The target is the replication protein RepA from Candidatus Thorarchaeota, possibly a single domain of it: MAEEKSYSRRKPSKLMRIRDLSAKITEPVRIMGIVVDSSPGSAVIQDIFDDVKKAKKIQVSVEGTLEIKHKYMLIGEVTEKKIEGGKELRLNATIAHNIDTFDIALYKEALEMEEQVTRSMIG

The starting nanobody, numbered sequentially along its chain, is: QLQLVESGGGLVQAGGSLRLSCTASGSNYPMGWFRQGPGKEREFVAVINSAGTRTYYVDSVKGRFTISRDNAKNTLYLQMNSLKSEDTAVYYCAAGTFHNDDADYWGKGTRVTVSS

Here is the predicted structure of the unmutated complex.
Amino acid sequence: MAEEKSYSRRKPSKLMRIRDLSAKITEPVRIMGIVVDSSPGSAVIQDIFDDVKKAKKIQVSVEGTLEIKHKYMLIGEVTEKKIEGGKELRLNATIAHNIDTFDIALYKEALEMEEQVTRSMIG
Amino acid sequence: QLQLVESGGGLVQAGGSLRLSCTASGSNYPMGWFRQGPGKEREFVAVINSAGTRTYYVDSVKGRFTISRDNAKNTLYLQMNSLKSEDTAVYYCAAGTFHNDDADYWGKGTRVTVSS
């Protein structure tokens, strides 16, 4: 039956905190953040799940220009770029969706509960 | 590390205009304005990206205020038109991250008083 393999199995992207990203992650990831700077084709995204002084930022390549101060959900692949003084993580986003109307507190609560359940099952 | 110095505040009649300036001591950042009225919490007013091509305003000032910057002079501006008594506040220049109505760097503020 040749048509059975036509069903695509697309892995769900995992919602992750920016602070937990690494170049060892090979599958697409999902982040939620606020645009703190923007230009055509690129943006700086800050994590919305941490306090502003602790929240990590990531440079993102993306089609178009994201709107500064607006919130987005981004899905893409993590890469590394060599820079002066070391390496910088980047996200090559294929999807960027405005989430200004999302209940961010609900997502944060769910993320924290998942982290606690995982710790309990391992412990 | 980044120094921000505001100027241009003063007394102005309702319906009038005023232009605020903020000189930064260094690197290009996204920049913006916050304000704090008497007895009120500090609130976001406007932000402009580091390139000066994208802006965002709080609803209460849209159409009346214009944020701009001159990157050759490391200077941020806020043109305030059609001023109302509700715009009376100390206006703060800010730079860096604009997340949860906070920022990385702050000026000391300049006072704007709108009289009737």
């Amino acid at each position: 039956m040749a048509e059975e393999k036509s069903y695509s199995r697309r892995k769900p992207s995992k919602l992750m905190r920016i602070r937990d990203l690494s170049a060892k992650i090979t599958e697409p990831v999902r982040i939620m953040g606020i645009v703190v700077d923007s230009s055509p084709g690129s943006a700086v995204i800050q994590d919305i799940f941490d306090d502003v002084k602790k929240a990590k930022k990531i440079q993102v390549s993306v089609e178009g220009t994201l709107e500064i101060k607006h919130k987005y959900m981004l899905i893409g692949e993590v890469t590394e770029k060599k820079i002066e003084g070391g390496k910088e993580l980047r996200l090559n986003a294929t999807i960027a969706h405005n989430i200004d109307t999302f209940d961010i507190a609900l997502y944060k609560e769910a993320l924290e509960m998942e982290e606690q359940v995982t710790r309990s099952m391992i412990g | 590390q980044l120094q921000l110095v505001e100027s241009g505040g003063g007394l102005v009649q309702a319906g009038g205009s005023l232009r605020l300036s903020c000189t930064a001591s260094g690197s290009n950042y996204p920049m913006g304005w916050f304000r704090q009225g008497p007895g009120k919490e500090r609130e976001f007013v406007a932000v402009i990206n580091s390139a000066g091509t994208r802006t965002y305003y709080v609803d209460s000032v849209k159409g009346r205020f214009t944020i701009s910057r001159d990157n050759a002079k490391n200077t941020l501006y806020l043109q305030m038109n059609s001023l109302k008594s509700e715009d009376t506040a100390v206006y703060y220049c800010a730079a860096g991250t604009f997340h949860n109505d906070d920022a990385d760097y702050w000026g000391k503020g300049t006072r704007v008083t709108v009289s009737s």

Every structure and effect that follows is a computed prediction, plausible but untested by experiment.

We begin with F98->Q/D101->I, and due to these mutations the predicted interaction is severely undermined. In the starting nanobody, F98 rests against the target's K69, while D101 forms a salt bridge with the same lysine. The variant gives up both the aromatic ring and the negative charge, and it cannot be placed reliably on RepA. Either loss could be responsible. The start remains our parent sequence, the best design so far and the one we mutate next.

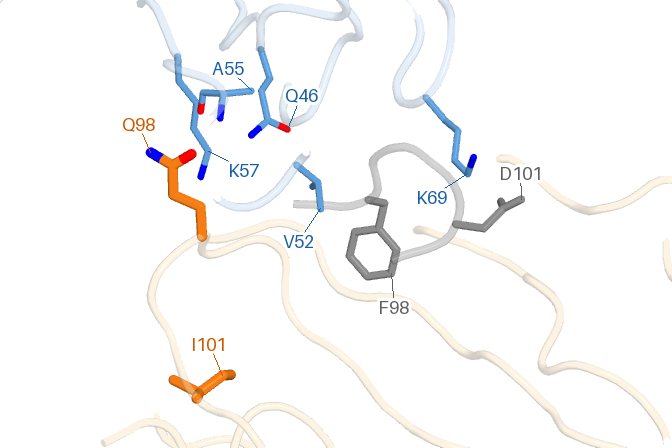
F98->Q/D101->I is laid onto the parent's pose, with old side chains in gray, new ones in orange, and target residues Q46, V52, A55, K57 and K69 in blue. Throughout, dashed lines are the polar contacts of just the one model drawn; the text counts only contacts that most of the models share.

In the P30->A/R54->S/T97->N variant, the modelled interaction is strengthened. The binder's R54 lay against target T65 and formed a salt bridge with E67. The shorter serine nestles against E67 and I68, hydrogen bonding to E67 and to the I68 backbone. Binder A30 touches target D37 as the proline did. N97 stays against target K57 but loses the threonine's hydrogen bond to it, along with the contacts to V36 and Q46.

Elsewhere, binder N49 gains a hydrogen bond to target S38 and contact with I68, and binder A51 meets target S39, while D104 loses its salt bridge to target K57. A closer fit of the loop around S54 may outweigh the losses, though we cannot credit any single mutation. This variant becomes the parent sequence.

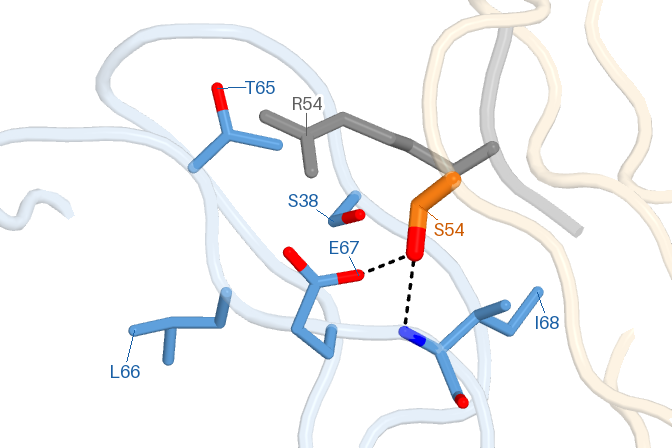
R54->S is shown with target residues S38, T65, L66, E67 and I68.

For A30->Y/S50->T, expected affinity is far lower than for the parent sequence, and no dependable binding arrangement emerges. Both original residues meet the target's D37: A30 sits against it, and S50 hydrogen bonds to it through backbone and side chain. Threonine keeps a hydroxyl, but its extra methyl, or the much larger tyrosine, may crowd this aspartate.

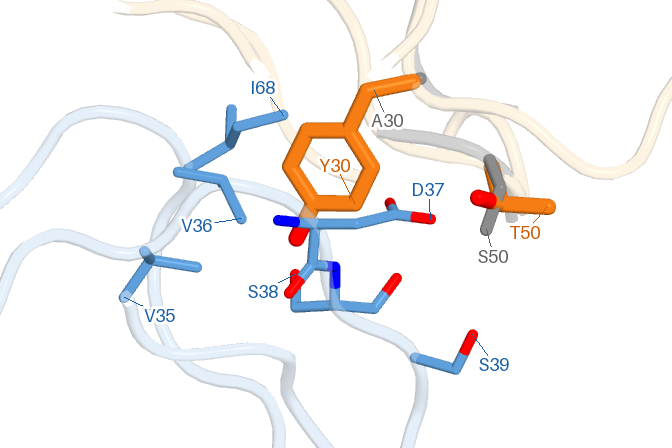
A30->Y/S50->T is overlaid on the parent's pose near target V36, D37 and S38.

Predicted affinity for N49->Y/Y56->E goes down sharply. In the parent sequence, N49 hydrogen bonds to target S38 and touches I68, while the Y56 ring lies against target K69 and H70. We might expect glutamate to suit a neighboring lysine, yet the variant finds no convincing position. The lost ring and the added bulk at 49 are both plausible causes.

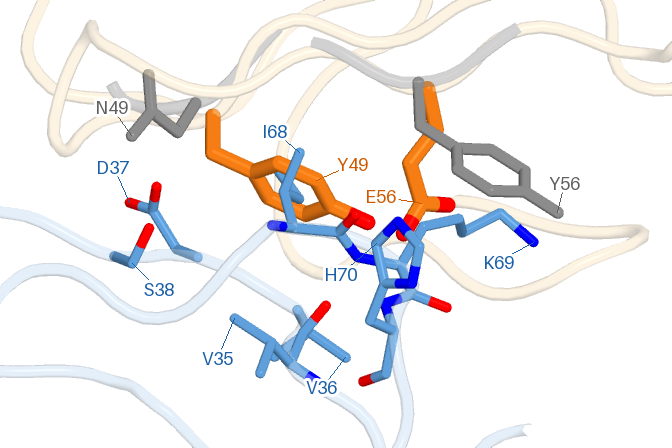
N49->Y/Y56->E is placed on the parent's pose beside target S38, I68, K69 and H70.

Due to I48->D/S54->N, the computed interaction is badly undermined, leaving the binding geometry uncertain. Binder I48 only grazes target I68, so a charge there may do its harm by disturbing the nanobody's own hydrophobic packing. Asparagine at 54 is still polar, but may be too long to reproduce the serine's hydrogen bonds to target E67 and I68.

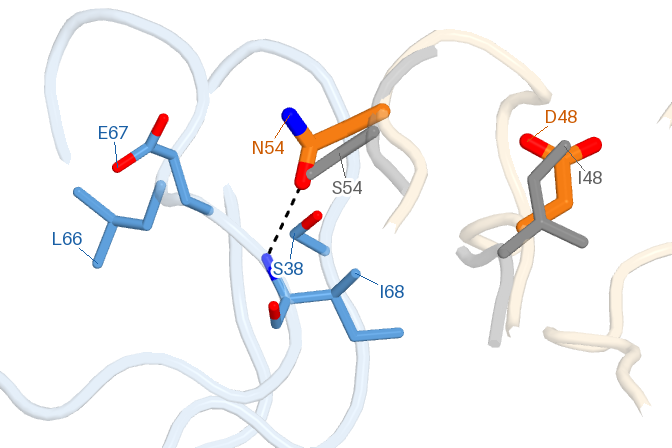
I48->D/S54->N is shown with target S38, L66, E67 and I68.

In the S54->V/Y56->K/H99->S variant, the predicted interaction is greatly weakened. Valine lacks the hydroxyl that S54 offers target E67 and I68. Lysine replaces a ring with a positive charge near target K69, and serine has less reach than H99, which touches target I34 and Q46. With no trustworthy complex to inspect, these remain possible explanations.

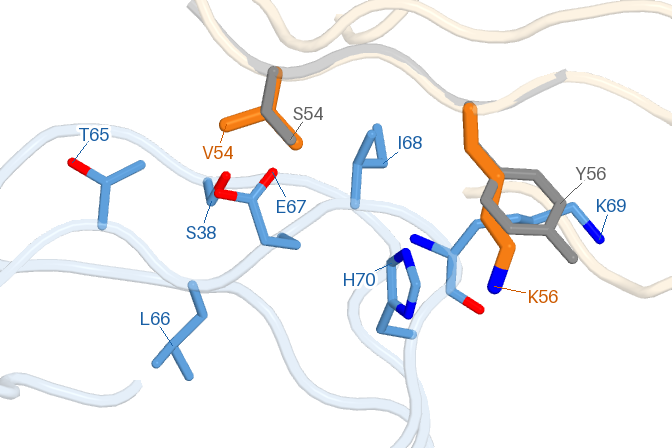
S54->V/Y56->K is overlaid on the parent's pose near target E67, I68, K69 and H70.

For H99->I/N100->D, expected affinity is far higher than for the parent sequence. The histidine touched target I34 and Q46, whereas the isoleucine lies against I34 and V36, matching a branched hydrocarbon side chain to others of its kind on the target strand. Binder position 100 contacts target V52 both before and after, so the contacts reveal no role for the new charge. Better hydrophobic packing is a reasonable reading, although the mutations were not tested apart. Both go forward into the new parent sequence.

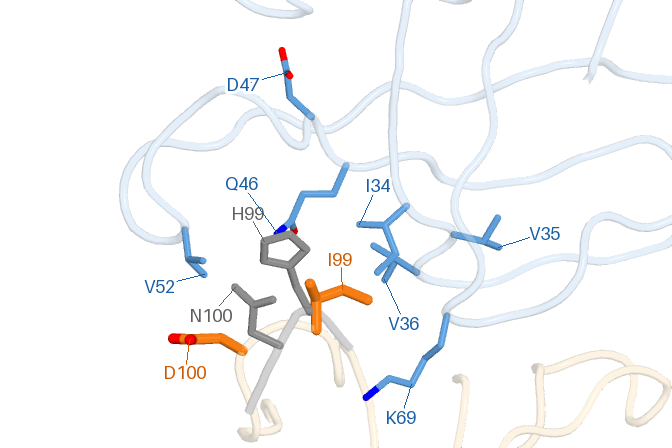
H99->I/N100->D is shown with target I34, V36, Q46 and V52.

Predicted affinity for N49->E/A51->Q/D100->R falls steeply, and the variant has no well-defined placement. In the parent sequence, N49 hydrogen bonds to target S38, A51 fits against S39, and D100 touches V52. Every replacement is longer, and those at 49 and 100 also alter the charge, so crowding or electrostatics could be at fault.

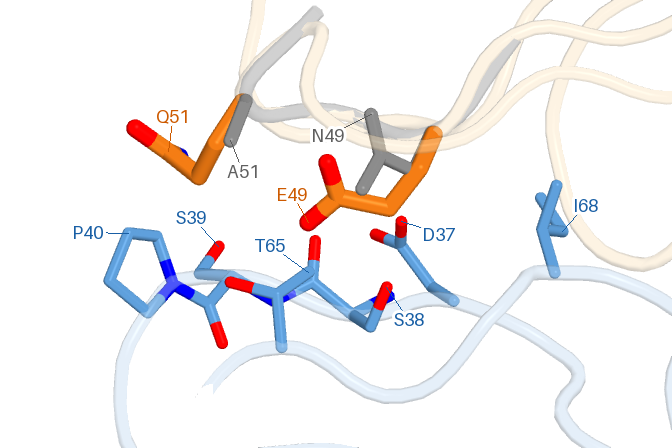
N49->E/A51->Q is laid onto the parent's pose beside target D37, S38, S39 and I68.

Due to S50->A/S54->R/I99->L, the modelled interaction is heavily undermined, with no reliable docking. Alanine removes the hydroxyl that bonds to target D37. Arginine returns in place of the serine that engages target E67 and the I68 backbone, and leucine changes the branching presented to target I34 and V36. The starting design accommodated R54, so we should hesitate to blame arginine alone.

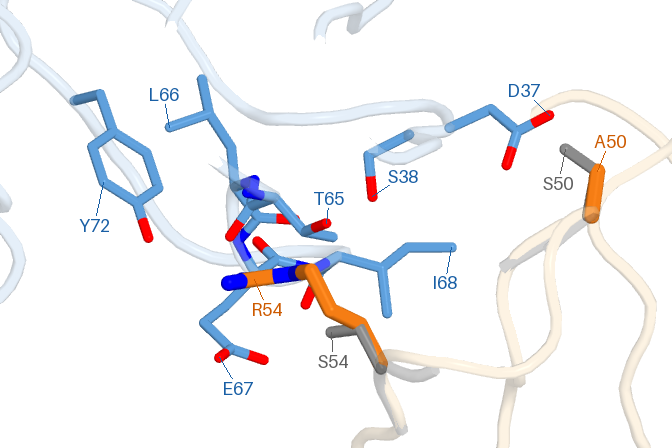
S50->A/S54->R is placed on the parent's pose near target D37, T65, E67 and I68.

In the Y56->D/G96->L/F98->Q variant, the computed interaction is drastically weakened, and its geometry is unresolved. The aromatic residues around target K69 may be what is missed: Y56 lay against K69 and H70, and F98 bonded to K69 through its backbone. Glutamine could make that bond too, but only if the loop keeps its shape. Binder G96 has no lasting target contact, so any effect of leucine there may be indirect.

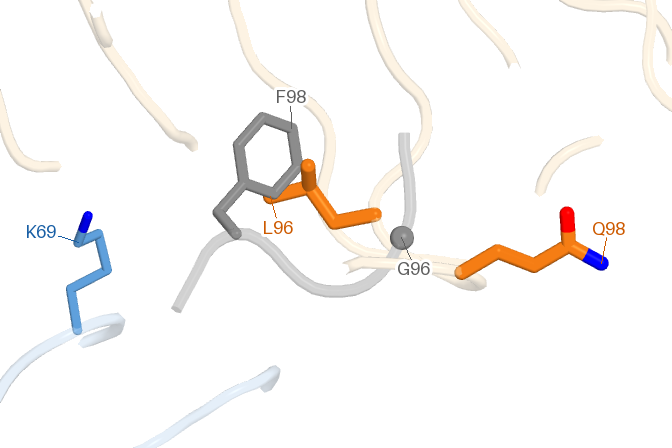
G96->L/F98->Q is overlaid on the parent's pose with target K69.

For I99->Y/D100->I, expected affinity is much lower than for the parent sequence, and here we can follow the new contacts. Position 99 leaves target I34 and V36 for Q46, position 100 leaves target V52, and both now make backbone hydrogen bonds to target K69. Binder N97 also loses the hydrogen bond it makes to target Q46 in the current parent. The loop appears to rearrange, and its new bonds seem a poor trade for the lost packing.

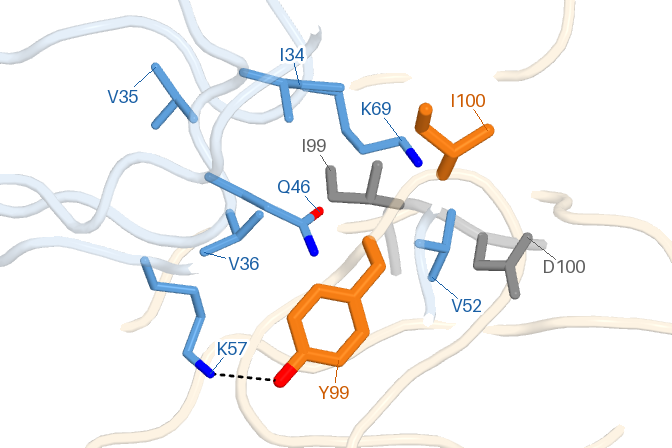
I99->Y/D100->I is shown with target I34, V36, Q46, V52 and K69.

Predicted affinity for N49->V/D100->Y drops a long way. Valine still touches target I68, but its side chain cannot hydrogen bond, and the links to S38 disappear. Nearby, binder S54 loses its packing against target E67 and its bond to the I68 backbone, and binder V47 parts from target K69. Y100 keeps contact with target V52 and adds I34, but this extra surface apparently cannot offset the damage around position 49.

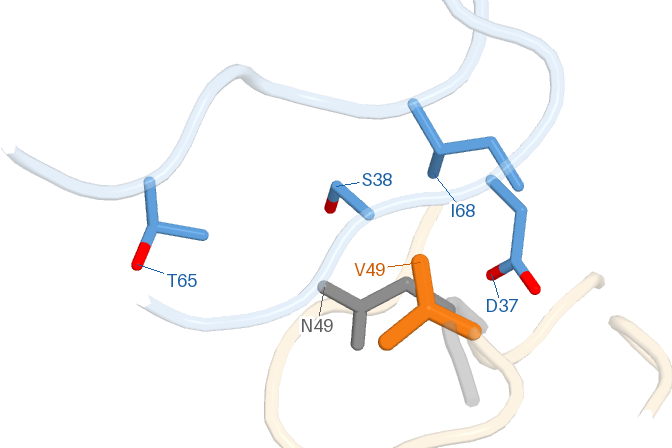
N49->V is shown with target D37, S38, T65 and I68.

Due to S50->Y/S54->Y, the predicted interaction is strongly undermined, and no credible complex results. The serines make close hydrogen bonds, S50 to target D37 and S54 to target E67 and I68. Tyrosine also has a hydroxyl, but carries it at the far end of a rigid ring, probably too far out to serve the same partners.

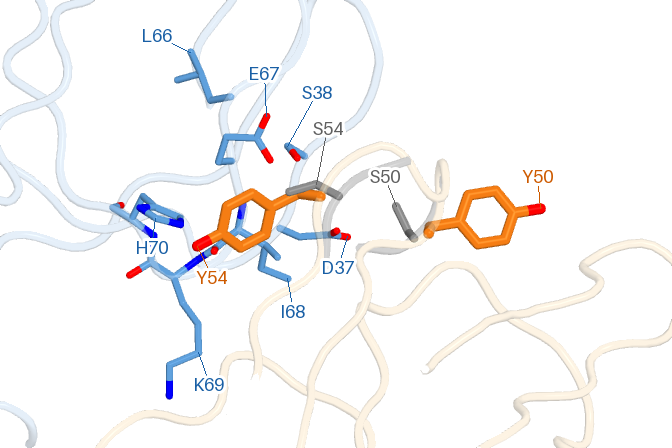
S50->Y/S54->Y is laid onto the parent's pose near target D37, S38, E67 and I68.

In the A30->K/T55->F variant, the modelled interaction is severely weakened, with no settled orientation on the target. Binder A30 touches target D37, so lysine might seem to offer a salt bridge, but it may be too long for a spot that has accepted proline and alanine. Binder T55 merely brushes target I68, which tells us little about the phenylalanine's part.

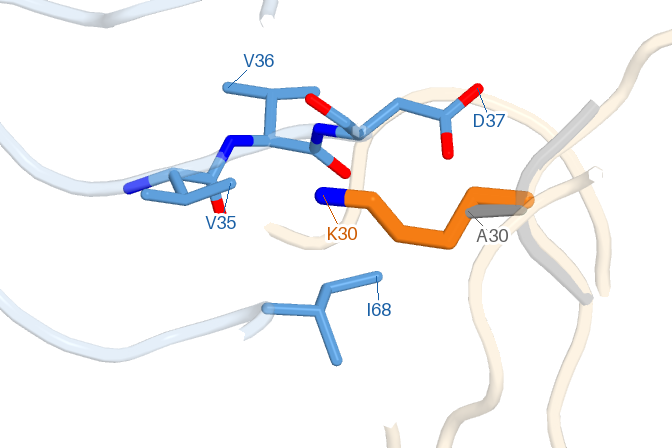
A30->K is placed on the parent's pose beside target V35, V36, D37 and I68.

For A30->K/I48->W/S50->L, computed affinity is far below that of the parent sequence, and placement is again uncertain. The small residues facing target D37 both grow, and leucine removes the S50 hydroxyl. Tryptophan at 48, a position only marginally in contact with target I68, could also strain the nanobody's fold. We cannot separate these effects.

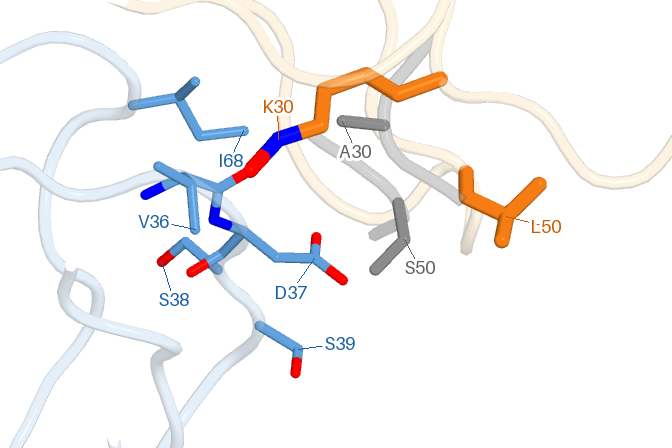
A30->K/S50->L is shown with target V36, D37, S38, S39 and I68.

Predicted affinity for V47->I/N97->R goes down greatly. Isoleucine keeps the valine's contacts with target I68 and K69. Position 97, however, gives up its contact with target V36 and its hydrogen bond to Q46, and the arginine lies against target K57. Repulsion between these positive charges is a likely contributor, though binder N49 also loses its packing against target S38.

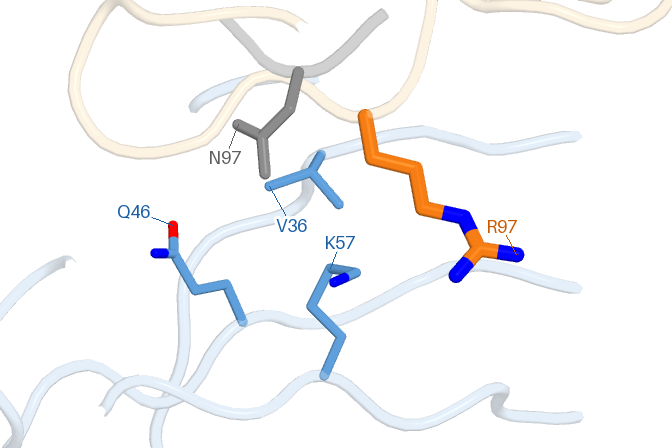
N97->R is shown with target V36, Q46 and K57.

Due to N49->P/T53->V/I99->E, the expected interaction is deeply undermined, and the nanobody cannot be positioned with confidence. Proline removes the amide that bonds to target S38 and constrains the backbone, while glutamate brings a charge to the hydrophobic I34 and V36 of the target. Either could be costly. Binder T53 hardly reaches target T65, so its role is unclear.

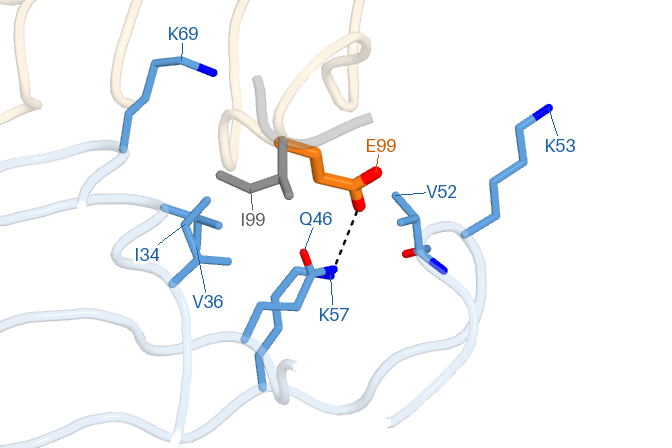
I99->E is shown with target I34, V36, Q46 and V52.

The best design overall carries P30->A/R54->S/T97->N/H99->I/N100->D. It is predicted to bind far better than the start, and its interface is modelled with confidence.

Its sequence is: QLQLVESGGGLVQAGGSLRLSCTASGSNYAMGWFRQGPGKEREFVAVINSAGTSTYYVDSVKGRFTISRDNAKNTLYLQMNSLKSEDTAVYYCAAGNFIDDDADYWGKGTRVTVSS

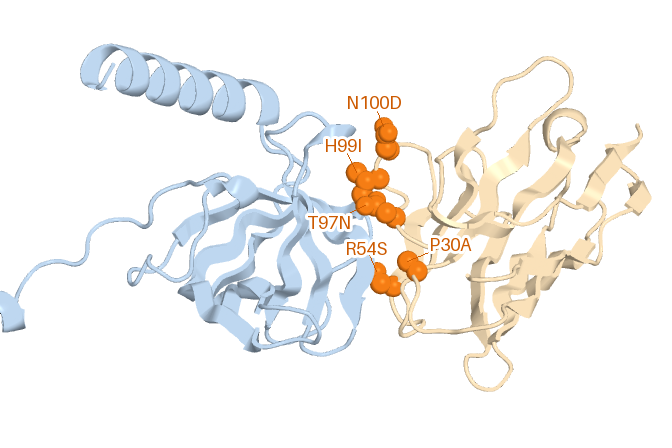
The whole final complex shows the target in pale blue and the binder in pale orange, with side chains that differ from the start as orange spheres.

So what does RepA want from a binder? Since the mutations always came in groups, each preference is an inference. The predictions favor a compact polar loop, with binder N49 hydrogen bonding to target S38, S50 to target D37, and S54 to target E67 and the I68 backbone. Small residues at binder positions 30 and 51 complete the fit against target D37 and S39.

Around target K69, they favor hydrophobic and aromatic side chains at binder positions 44, 47 and 56, with F98 supplying a backbone hydrogen bond. They also favor isoleucine at 99 against target I34 and V36, a neutral polar residue at 97 that reaches target Q46, and a short side chain such as aspartate at 100 beside target V52.

The predictions argue against bulk at binder positions 30, 49, 50 and 54, against losing the N49 amide or the rings at 56 and 98, and against placing a positive charge beside target K57 or a negative one on the hydrophobic patch at target I34 and V36.